The target was a methylated-DNA-[protein]-cysteine S-methyltransferase DNA binding domain-containing protein from bacteria.

Target sequence: MQPFTERVVAIIQSIPAGKVMTYGQIAAMAGSPRGARQVVRILHAMSGKYGLPWHRVVNAKGEIAIGNEGGELQRAFLQAEGVEAGAGGRIDLQLYQL

Starting antibody Fv, numbered sequentially along each chain: VH: QVQLQQSGPRLVRPSQTLSLTCAISGDSVSSDSDQWSWIRQSPSRGLEWLGRTFYVSRWGNEYAVSVKSRITVNPDTSRNQFTLQLNSVTPEDTALYYCARIVEEQFLLIFDYWGQGTLVTVSS VL: QSALTQPASVSGSPGQSITISCTGTSSGGVKAVAYTWYQQHPDKAPKVLLYYVSKRPSGVSSRFSGSKSGNTASLTISGLQAEDQADYHCSSMTGPNTFVFGGGTKLTVL

Here is the predicted structure of the unmutated complex.
Amino acid sequence: MQPFTERVVAIIQSIPAGKVMTYGQIAAMAGSPRGARQVVRILHAMSGKYGLPWHRVVNAKGEIAIGNEGGELQRAFLQAEGVEAGAGGRIDLQLYQL
Amino acid sequence: QVQLQQSGPRLVRPSQTLSLTCAISGDSVSSDSDQWSWIRQSPSRGLEWLGRTFYVSRWGNEYAVSVKSRITVNPDTSRNQFTLQLNSVTPEDTALYYCARIVEEQFLLIFDYWGQGTLVTVSS
Amino acid sequence: QSALTQPASVSGSPGQSITISCTGTSSGGVKAVAYTWYQQHPDKAPKVLLYYVSKRPSGVSSRFSGSKSGNTASLTISGLQAEDQADYHCSSMTGPNTFVFGGGTKLTVL
């Protein structure tokens, strides 16, 4: 596993229930501030295998970027942790972002 | 065409280790897209997922809480197979055991190919 | 201790439509969007029939359809045929890595 990937996985694993992080926030913390697209790829490739709390990652607007049923699943897991979407379906990053 | 072929003893004495093998054809146990699991079925508990193994640059495992202290799932890349070991068995572990492949569809995990099943009886 | 409840049995006649239900308990944490259905003929392994409530894998007949309402998923089999006689299992996720199965429903075709 490449060092950036290991750092991204560790950061995602550390997100507690009831909180979220953004793709760009994770990329910056892992050492590549412009690596948000790579974080998206890592999340899709590794979440199921590493048991990552993938549902706790949203975009910079607080939106669930995963479309269709995967996005609906993400919203359901967040709701179970007390993370509610506000008006327009966005997660309030001032309240929930770690 | 993916096929899973199971083998192993059908009778195990209490307190011993239950061991089963699942041989894979049409896929690789070290596939970076697939995961390999064991599931059992009994009249009292229905279908029950036990654990899985998977490969992404290194091997990983995950086990159901109910058996976590007693279970090991090991891959064997040279024979393209994976095994179940369940230690300290009791008659409550009597079940029809399946191996199965896990695939991921938009973060949903699905068991799409299953072995033929092995009925394991645990009795004294 | 299943968080998913299915009827023990359902019956129907050839050509009819039947529905099998699967209900998650609120305390079980079942995610209704993740309902998956497996068909299991006697002495055979289960095979996936539907996932994400209503999506059919390649090779599964369009006679099998799925829906949900609240915490209840429904599998509908239209144009019932003798070969549909089988056990049907629902499953879902209670967390990103946690699976549960229902107790199964035996479908008898009369």
């Amino acid at each position: 596993m490449q060092p950036f990937t290991e750092r991204v996985v560790a950061i995602i694993q550390s997100i507690p229930a009831g909180k979220v992080m953004t793709y760009g926030q994770i990329a910056a913390m892992a050492g590549s501030p412009r690596g948000a697209r790579q974080v998206v790829r890592i999340l899709h490739a590794m979440s199921g295998k590493y048991g990552l709390p993938w549902h706790r990652v949203v975009n910079a607007k607080g939106e669930i970027a995963i479309g269709n049923e995967g996005g609906e699943l993400q919203r359901a897991f967040l709701q179970a942790e007390g993370v509610e979407a506000g008006a327009g379906g966005r997660i309030d990053l001032q309240l929930y972002q770690l | 065409q993916v096929q899973l072929q199971q083998s192993g003893p059908r009778l195990v004495r209490p307190s011993q280790t239950l061991s089963l093998t699942c041989a894979i054809s049409g896929d690789s146990v070290s596939s970076d897209s697939d995961q390999w699991s064991w599931i059992r079925q009994s009249p009292s508990r229905g279908l029950e997922w036990l654990g899985r193994t998977f490969y992404v640059s290194r091997w990983g495992n995950e086990y159901a809480v109910s058996v976590k202290s007693r279970i090991t799932v090991n891959p064997d890349t040279s024979r393209n197979q994976f095994t179940l070991q369940l230690n300290s068995v009791t008659p409550e572990d009597t079940a029809l055991y399946y191996c199965a492949r896990i695939v991921e569809e938009q973060f949903l995990l699905i068991f799409d190919y299953w072995g033929q099943g092995t009925l394991v009886t645990v009795s004294s | 201790q299943s968080a998913l409840t299915q009827p023990a049995s359902v019956s129907g006649s050839p050509g009819q439509s039947i529905t099998i239900s699967c209900t998650g308990t609120s305390s079980g944490g079942v995610k209704a969007v993740a309902y998956t259905w497996y068909q299991q003929h006697p002495d055979k392994a289960p095979k996936v029939l539907l996932y994400y409530v209503s999506k059919r894998p390649s090779g599964v007949s369009s006679r099998f359809s799925g829906s949900k309402s609240g915490n209840t998923a429904s599998l509908t089999i239209s144009g019932l045929q003798a070969e549909d006689q089988a056990d049907y299992h629902c499953s879902s996720m209670t967390g990103p890595n946690t699976f549960v199965f229902g107790g199964g429903t035996k479908l008898t075709v009369l």

All structures here were modeled, so every effect on binding is a prediction rather than a measurement.

## Round 1: light-chain K31R

The swap K31R put arginine in place of a light-chain CDR-L1 lysine that lay against the target's helical residues L73, A76 and F77. The variant scored level with the parent sequence, which was retained. Arginine only grazed A76, and light-chain K55 lost its salt bridge to target E69. Another long, positive side chain apparently offered this nonpolar patch no advantage.

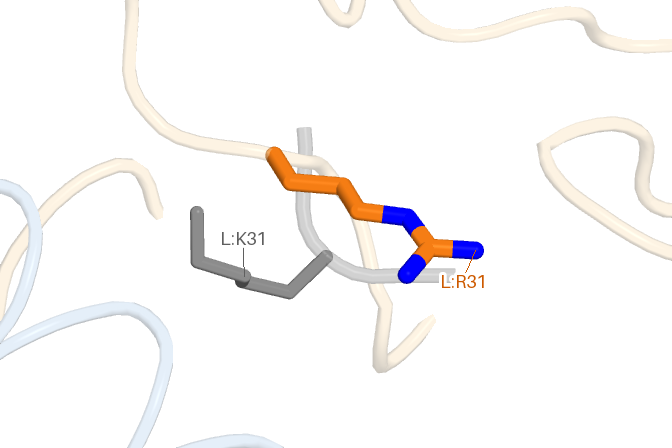
Light-chain K31R is shown with the old binder overlaid on the new pose, the old side chain gray and the new orange; target residues, blue in close-ups, are here too distant to draw. In every panel, a dashed line is a polar contact in that particular model; only those that persist from model to model count as bonds in the text.

## Round 2: heavy-chain D34A and light-chain K31V

Heavy-chain D34A replaced a CDR-H1 aspartate that brushed target K49, while light-chain K31V shortened the lysine resting on target L73, A76 and F77. Together they scored far above the parent sequence, and both were carried forward.

Alanine still only brushed K49, and valine sat against L73 and F77. Heavy-chain R52 and Q106 gained hydrogen bonds to the target backbone at K49 and G70, respectively. A compact hydrocarbon plausibly suited the nonpolar helix face better than a charged side chain, but neither swap was tested alone.

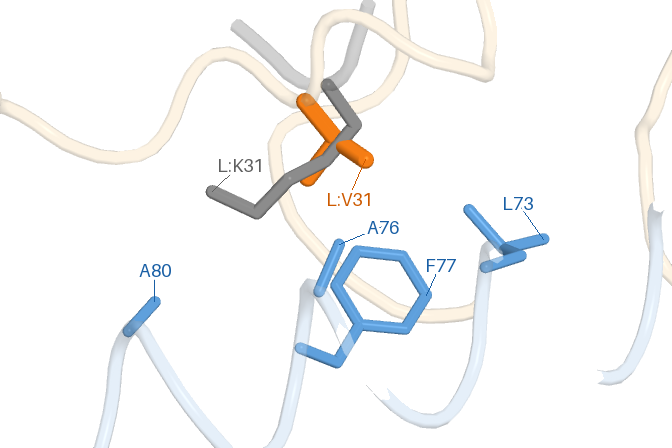
Light-chain K31V is shown with target L73, A76, F77 and A80.

## Round 3: heavy-chain Q35E and light-chain N97F

Heavy-chain Q35E altered a CDR-H1 glutamine that touched target K49 and hydrogen-bonded to the G48 backbone. Light-chain N97F enlarged a CDR-L3 asparagine lying against target G51. The pair scored below the parent sequence and was dropped.

The antibody repositioned, with glutamate bonding to the target backbone at Y50 and G51 and phenylalanine covering G51, P53 and H55. Heavy-chain R52, F54 and Y55 all lost interactions with target K49, which may have outweighed those gains.

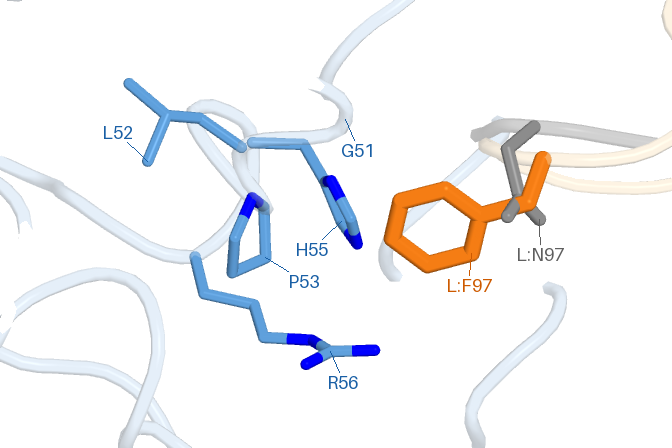
Light-chain N97F is shown near target G51, P53 and H55, with the old binder overlaid on the new pose.

## Round 4: heavy-chain E104Q

In CDR-H3, heavy-chain E104Q neutralized a glutamate in faint contact with target H44 and G48. This swap scored below the parent sequence and was not kept. Glutamine settled against G48 and bonded to its backbone, but heavy-chain R52 and Q106 lost the hydrogen bonds gained in round 2. The local gain seemed to come at its neighbors' expense.

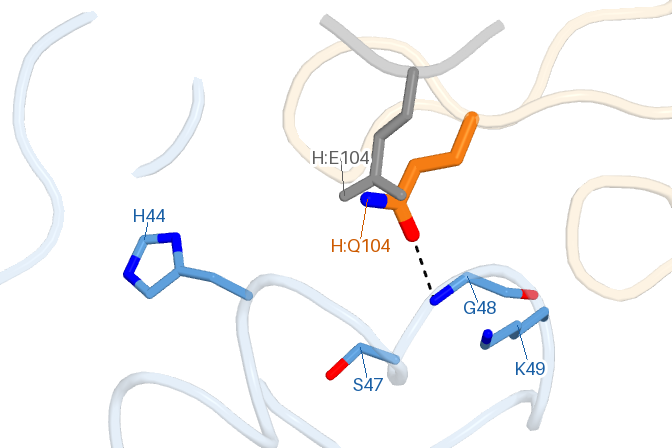
Heavy-chain E104Q is shown with target H44, S47, G48 and K49.

## Round 5: heavy-chain F107L

Heavy-chain F107L substituted leucine for a CDR-H3 phenylalanine nestled among target H44, S47, W54 and I66. The parent sequence stayed, as the variant scored below it. Leucine kept W54 and I66 and reached target G70, but it let go of H44 and S47, and the antibody moved. The broad aromatic ring probably spanned this site in a way a smaller side chain could not.

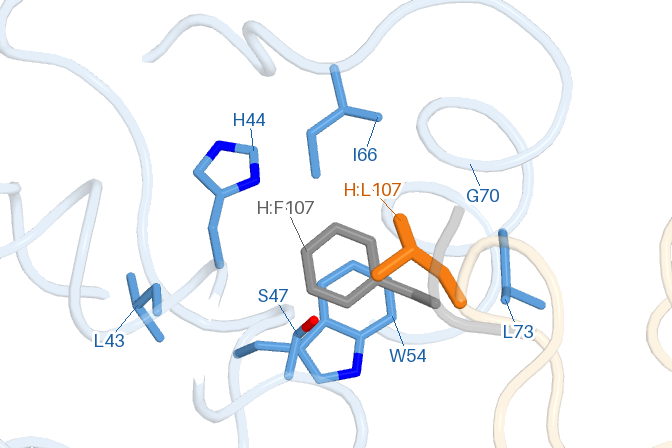
Heavy-chain F107L is shown among target H44, S47, W54, I66 and G70.

## Round 6: light-chain Y52G

Light-chain Y52G removed a CDR-L2 tyrosine side chain that leaned on target E69 and L73. The result scored far below the parent sequence and was discarded. Glycine made no lasting contact, and several heavy-chain contacts with target M46 and K49 disappeared too. Losing the ring likely uncovered part of the helix, and glycine may also have loosened the loop.

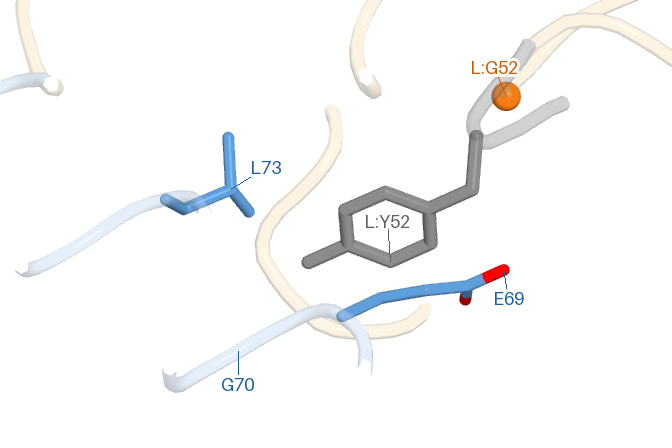
Light-chain Y52G is shown with target E69, G70 and L73.

## Round 7: heavy-chain F54W

Heavy-chain F54W enlarged a CDR-H2 ring that rested on target K49 and Y50. It scored on a par with the parent sequence and was not adopted. In an altered pose, tryptophan contacted target Y50 and G51 and bonded to the Y50 backbone, while heavy-chain D32, Q35 and R52 lost interactions with K49. The gains and losses appeared to cancel.

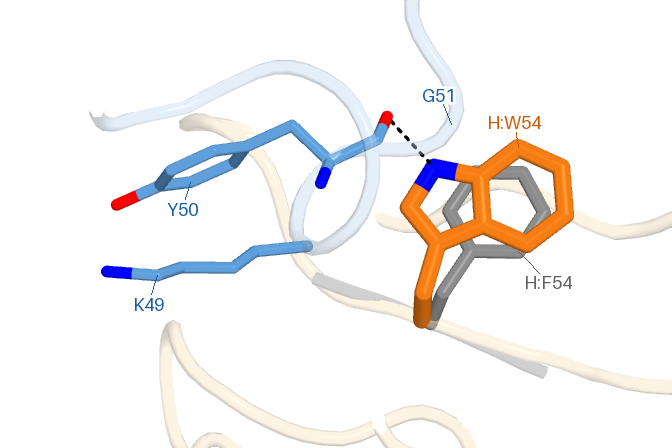
Heavy-chain F54W is shown near target K49, Y50 and G51, with the old binder overlaid on the new pose.

## Round 8: light-chain P96I

Light-chain P96I replaced a CDR-L3 proline that met the target's loop at L52 and H55. Scoring below the parent sequence, the swap was set aside. Isoleucine touched target H55 and F77, but heavy-chain R52, Y55 and Q106 lost hydrogen bonds to the target. Proline restricts the backbone, and that stiffness may have helped seat both chains.

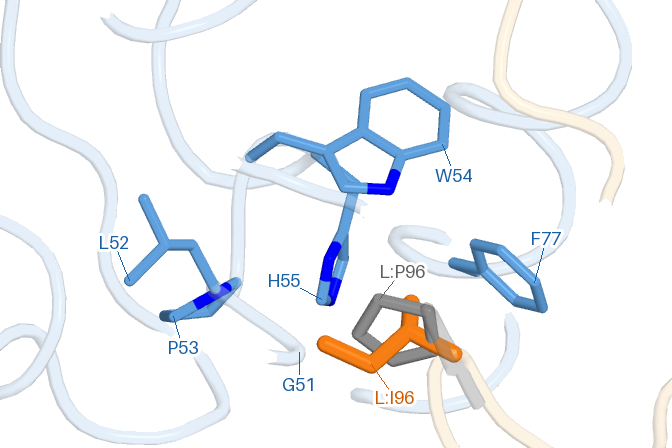
Light-chain P96I is shown with the target's G51 to H55 loop and F77.

## Round 9: light-chain Y35V

Light-chain Y35V trimmed a CDR-L1 tyrosine that had no persistent contact with the target. This variant scored above the parent sequence and took its place. Valine did not engage the target either, although nearby light-chain V31 traded target L73 for A76. The contacts did not explain the improvement; an indirect effect on loop shape was one possibility.

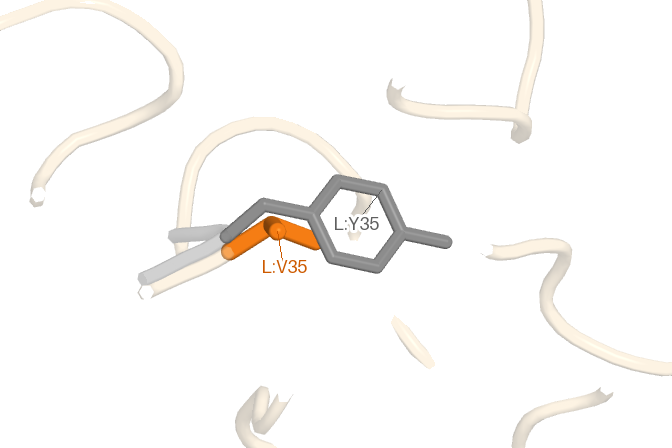
Light-chain Y35V is shown with no target residue near enough to draw.

## Round 10: heavy-chain F54L

Heavy-chain F54L exchanged the ring lying on target K49 and Y50 for a branched aliphatic side chain. The variant roughly tied with the parent sequence, which remained in place. Leucine held both contacts, and heavy-chain D32 switched from a backbone hydrogen bond to a salt bridge with K49, though heavy-chain Q35 and R52 lost their hold on that lysine. Hydrophobic bulk seemed sufficient here, even without a ring.

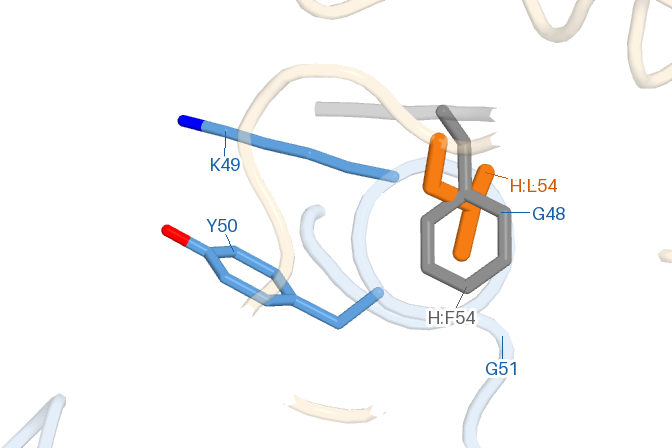
Heavy-chain F54L is shown near target G48 to G51, with the old binder overlaid on the new pose.

## Round 11: heavy-chain F54Q and light-chain N97D

Heavy-chain F54Q made the residue covering target K49 and Y50 polar. Light-chain N97D put a charge where asparagine now touched target G48 and G51 and bonded to the G48 backbone. The combination scored far below the parent sequence and was rejected.

Glutamine bonded to the G48 and K49 backbone but gave up the ring's packing, and aspartate scarcely reached G51. Lost hydrophobic cover, a negative charge near backbone carbonyls, or both could have been responsible.

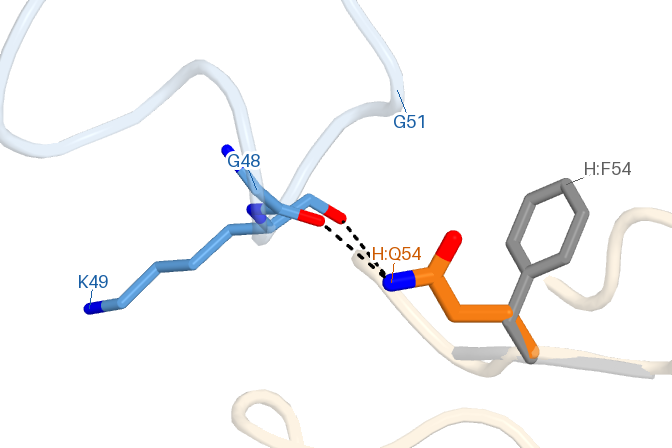
Heavy-chain F54Q is shown near target G48, K49 and G51, with the old binder overlaid on the new pose.

## Round 12: heavy-chain S33Y

Heavy-chain S33Y placed a large ring at a CDR-H1 serine that skimmed target K49. It scored neither clearly above nor below the parent sequence, so serine stayed. Tyrosine also only skimmed K49, and other contacts were unchanged, suggesting that the added bulk lay outside the interface.

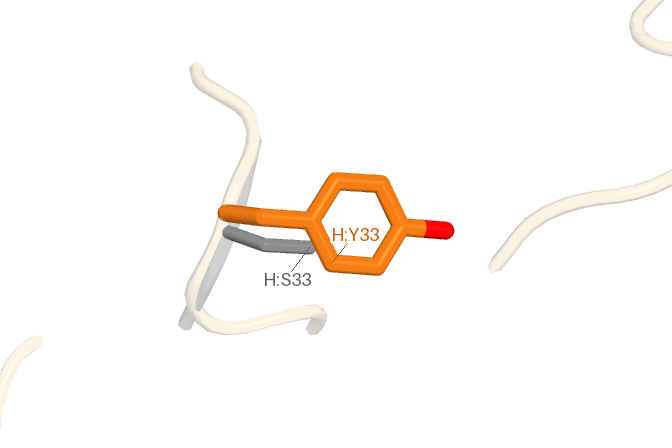
Heavy-chain S33Y is shown with no target residue near enough to draw.

## Round 13: heavy-chain R58V and F107V

Heavy-chain R58V replaced a CDR-H2 arginine salt-bridged to target E6, and heavy-chain F107V shrank the residue lodged among target H44, S47, W54 and I66. The double swap scored far below the parent sequence and went no further. The salt bridge vanished, and V107 retained only W54. Valine was probably too short for either role and lacked the charge to pair with E6, though the two costs could not be separated.

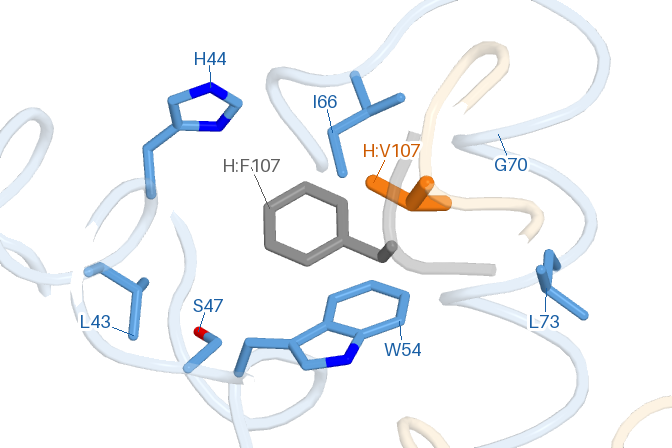
Heavy-chain F107V is shown among target H44, S47, W54 and I66.

## Round 14: light-chain V33H

Light-chain V33H introduced histidine at a CDR-L1 valine that sat against target E72 and L73. It scored above the parent sequence and was carried forward.

Histidine preserved both contacts and hydrogen-bonded to the side chain and backbone of target E69. Heavy-chain Q106 also engaged E69, and light-chain P96 reached target P53. The imidazole ring likely suited this partly acidic, partly nonpolar surface because it could add hydrogen bonds without sacrificing packing.

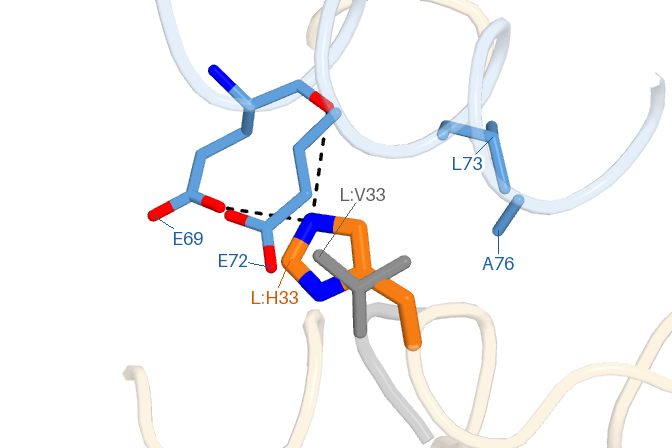
Light-chain V33H is shown with target E69, E72, L73 and A76.

## Round 15: heavy-chain L109H

Heavy-chain L109H put histidine at a CDR-H3 leucine lying over target G48. The variant scored far below the parent sequence, and leucine was kept. Histidine still touched G48, but hydrogen bonds to the target backbone were lost from heavy-chain Q35 at G48 and light-chain H33 at E69. A polar ring may have fitted poorly in leucine's space and disturbed its surroundings.

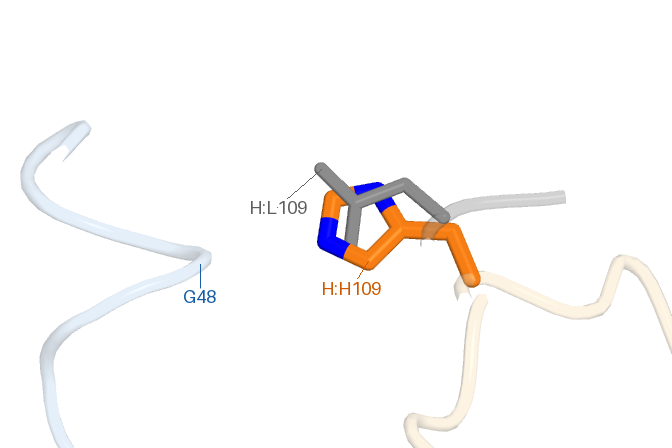
Heavy-chain L109H is shown with target G48.

## Round 16: light-chain A34M

Light-chain A34M lengthened a CDR-L1 alanine that only just reached target L73. It scored below the parent sequence and was left behind. Methionine made fuller contact with L73, but heavy-chain Q106 and light-chain H33 lost their bonds to the backbone of target E69. The extra bulk may have nudged those partners apart.

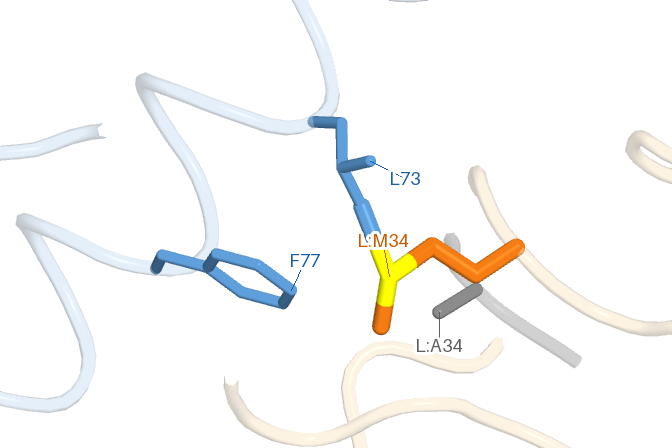
Light-chain A34M is shown with target L73 and F77.

## Round 17: heavy-chain F107V and light-chain S26W

Heavy-chain F107V removed the ring held among target H44, S47, W54 and I66, while light-chain S26W enlarged a CDR-L1 serine with no stable target contact. The pair scored far below the parent sequence and was not retained.

Tryptophan found no lasting partner. Valine touched target W54, G70 and L73 but missed H44, S47 and I66, and heavy-chain R58 lost its salt bridge to target E6. Given round 5, the missing phenylalanine was the likelier cause, although this round did not isolate it.

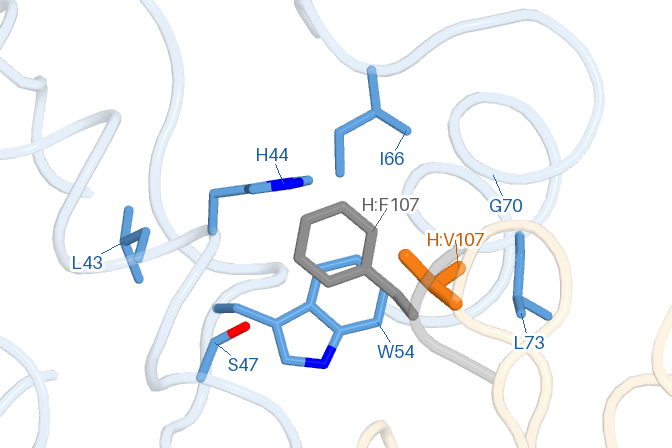
Heavy-chain F107V is shown among target H44, S47, W54, I66, G70 and L73.

## The resulting design

The best design came from round 14 and scored far above the start. It carried heavy-chain D34A and light-chain K31V, Y35V and V33H.

Final sequence: VH: QVQLQQSGPRLVRPSQTLSLTCAISGDSVSSDSAQWSWIRQSPSRGLEWLGRTFYVSRWGNEYAVSVKSRITVNPDTSRNQFTLQLNSVTPEDTALYYCARIVEEQFLLIFDYWGQGTLVTVSS VL: QSALTQPASVSGSPGQSITISCTGTSSGGVVAHAVTWYQQHPDKAPKVLLYYVSKRPSGVSSRFSGSKSGNTASLTISGLQAEDQADYHCSSMTGPNTFVFGGGTKLTVL

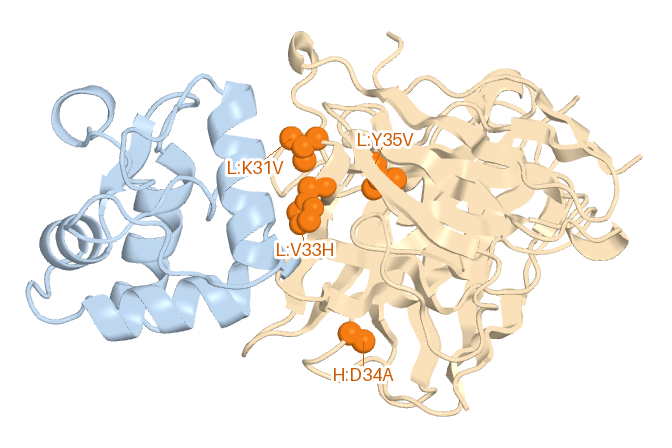
The whole final complex is shown with the target pale blue, the binder pale orange and the side chains that differ from the start as orange spheres.

## What the predictions favored

On the heavy chain, the predictions favored an aromatic ring at 107 to span target H44, S47, W54 and I66, and nonpolar leucine at 109 over target G48. Heavy-chain 54 accepted phenylalanine, leucine or tryptophan beside target Y50. Heavy-chain D32, Q35, R52 and Y55 supplied hydrogen bonds around target G48 and K49, and heavy-chain R58 paired with target E6.

On the light chain, they favored tyrosine at 52 and hydrogen-bonding histidine at 33 against the target's E69 to L73 stretch, supported by heavy-chain Q106. Light-chain K55 and K68 provided positive charges for target E69 and E72, and rigid light-chain P96 fitted the target's G51 to H55 loop. Small nonpolar residues were preferred at light-chain 35 and, as a pair, at light-chain 31 and heavy-chain 34.

The predictions argued against shrinking heavy-chain F107 or stripping light-chain Y52, putting histidine at heavy-chain 109, neutralizing heavy-chain E104, or adding bulk at light-chain 34. New contacts tended to improve predicted binding only when the existing hydrogen bonds around target K49 and E69 survived.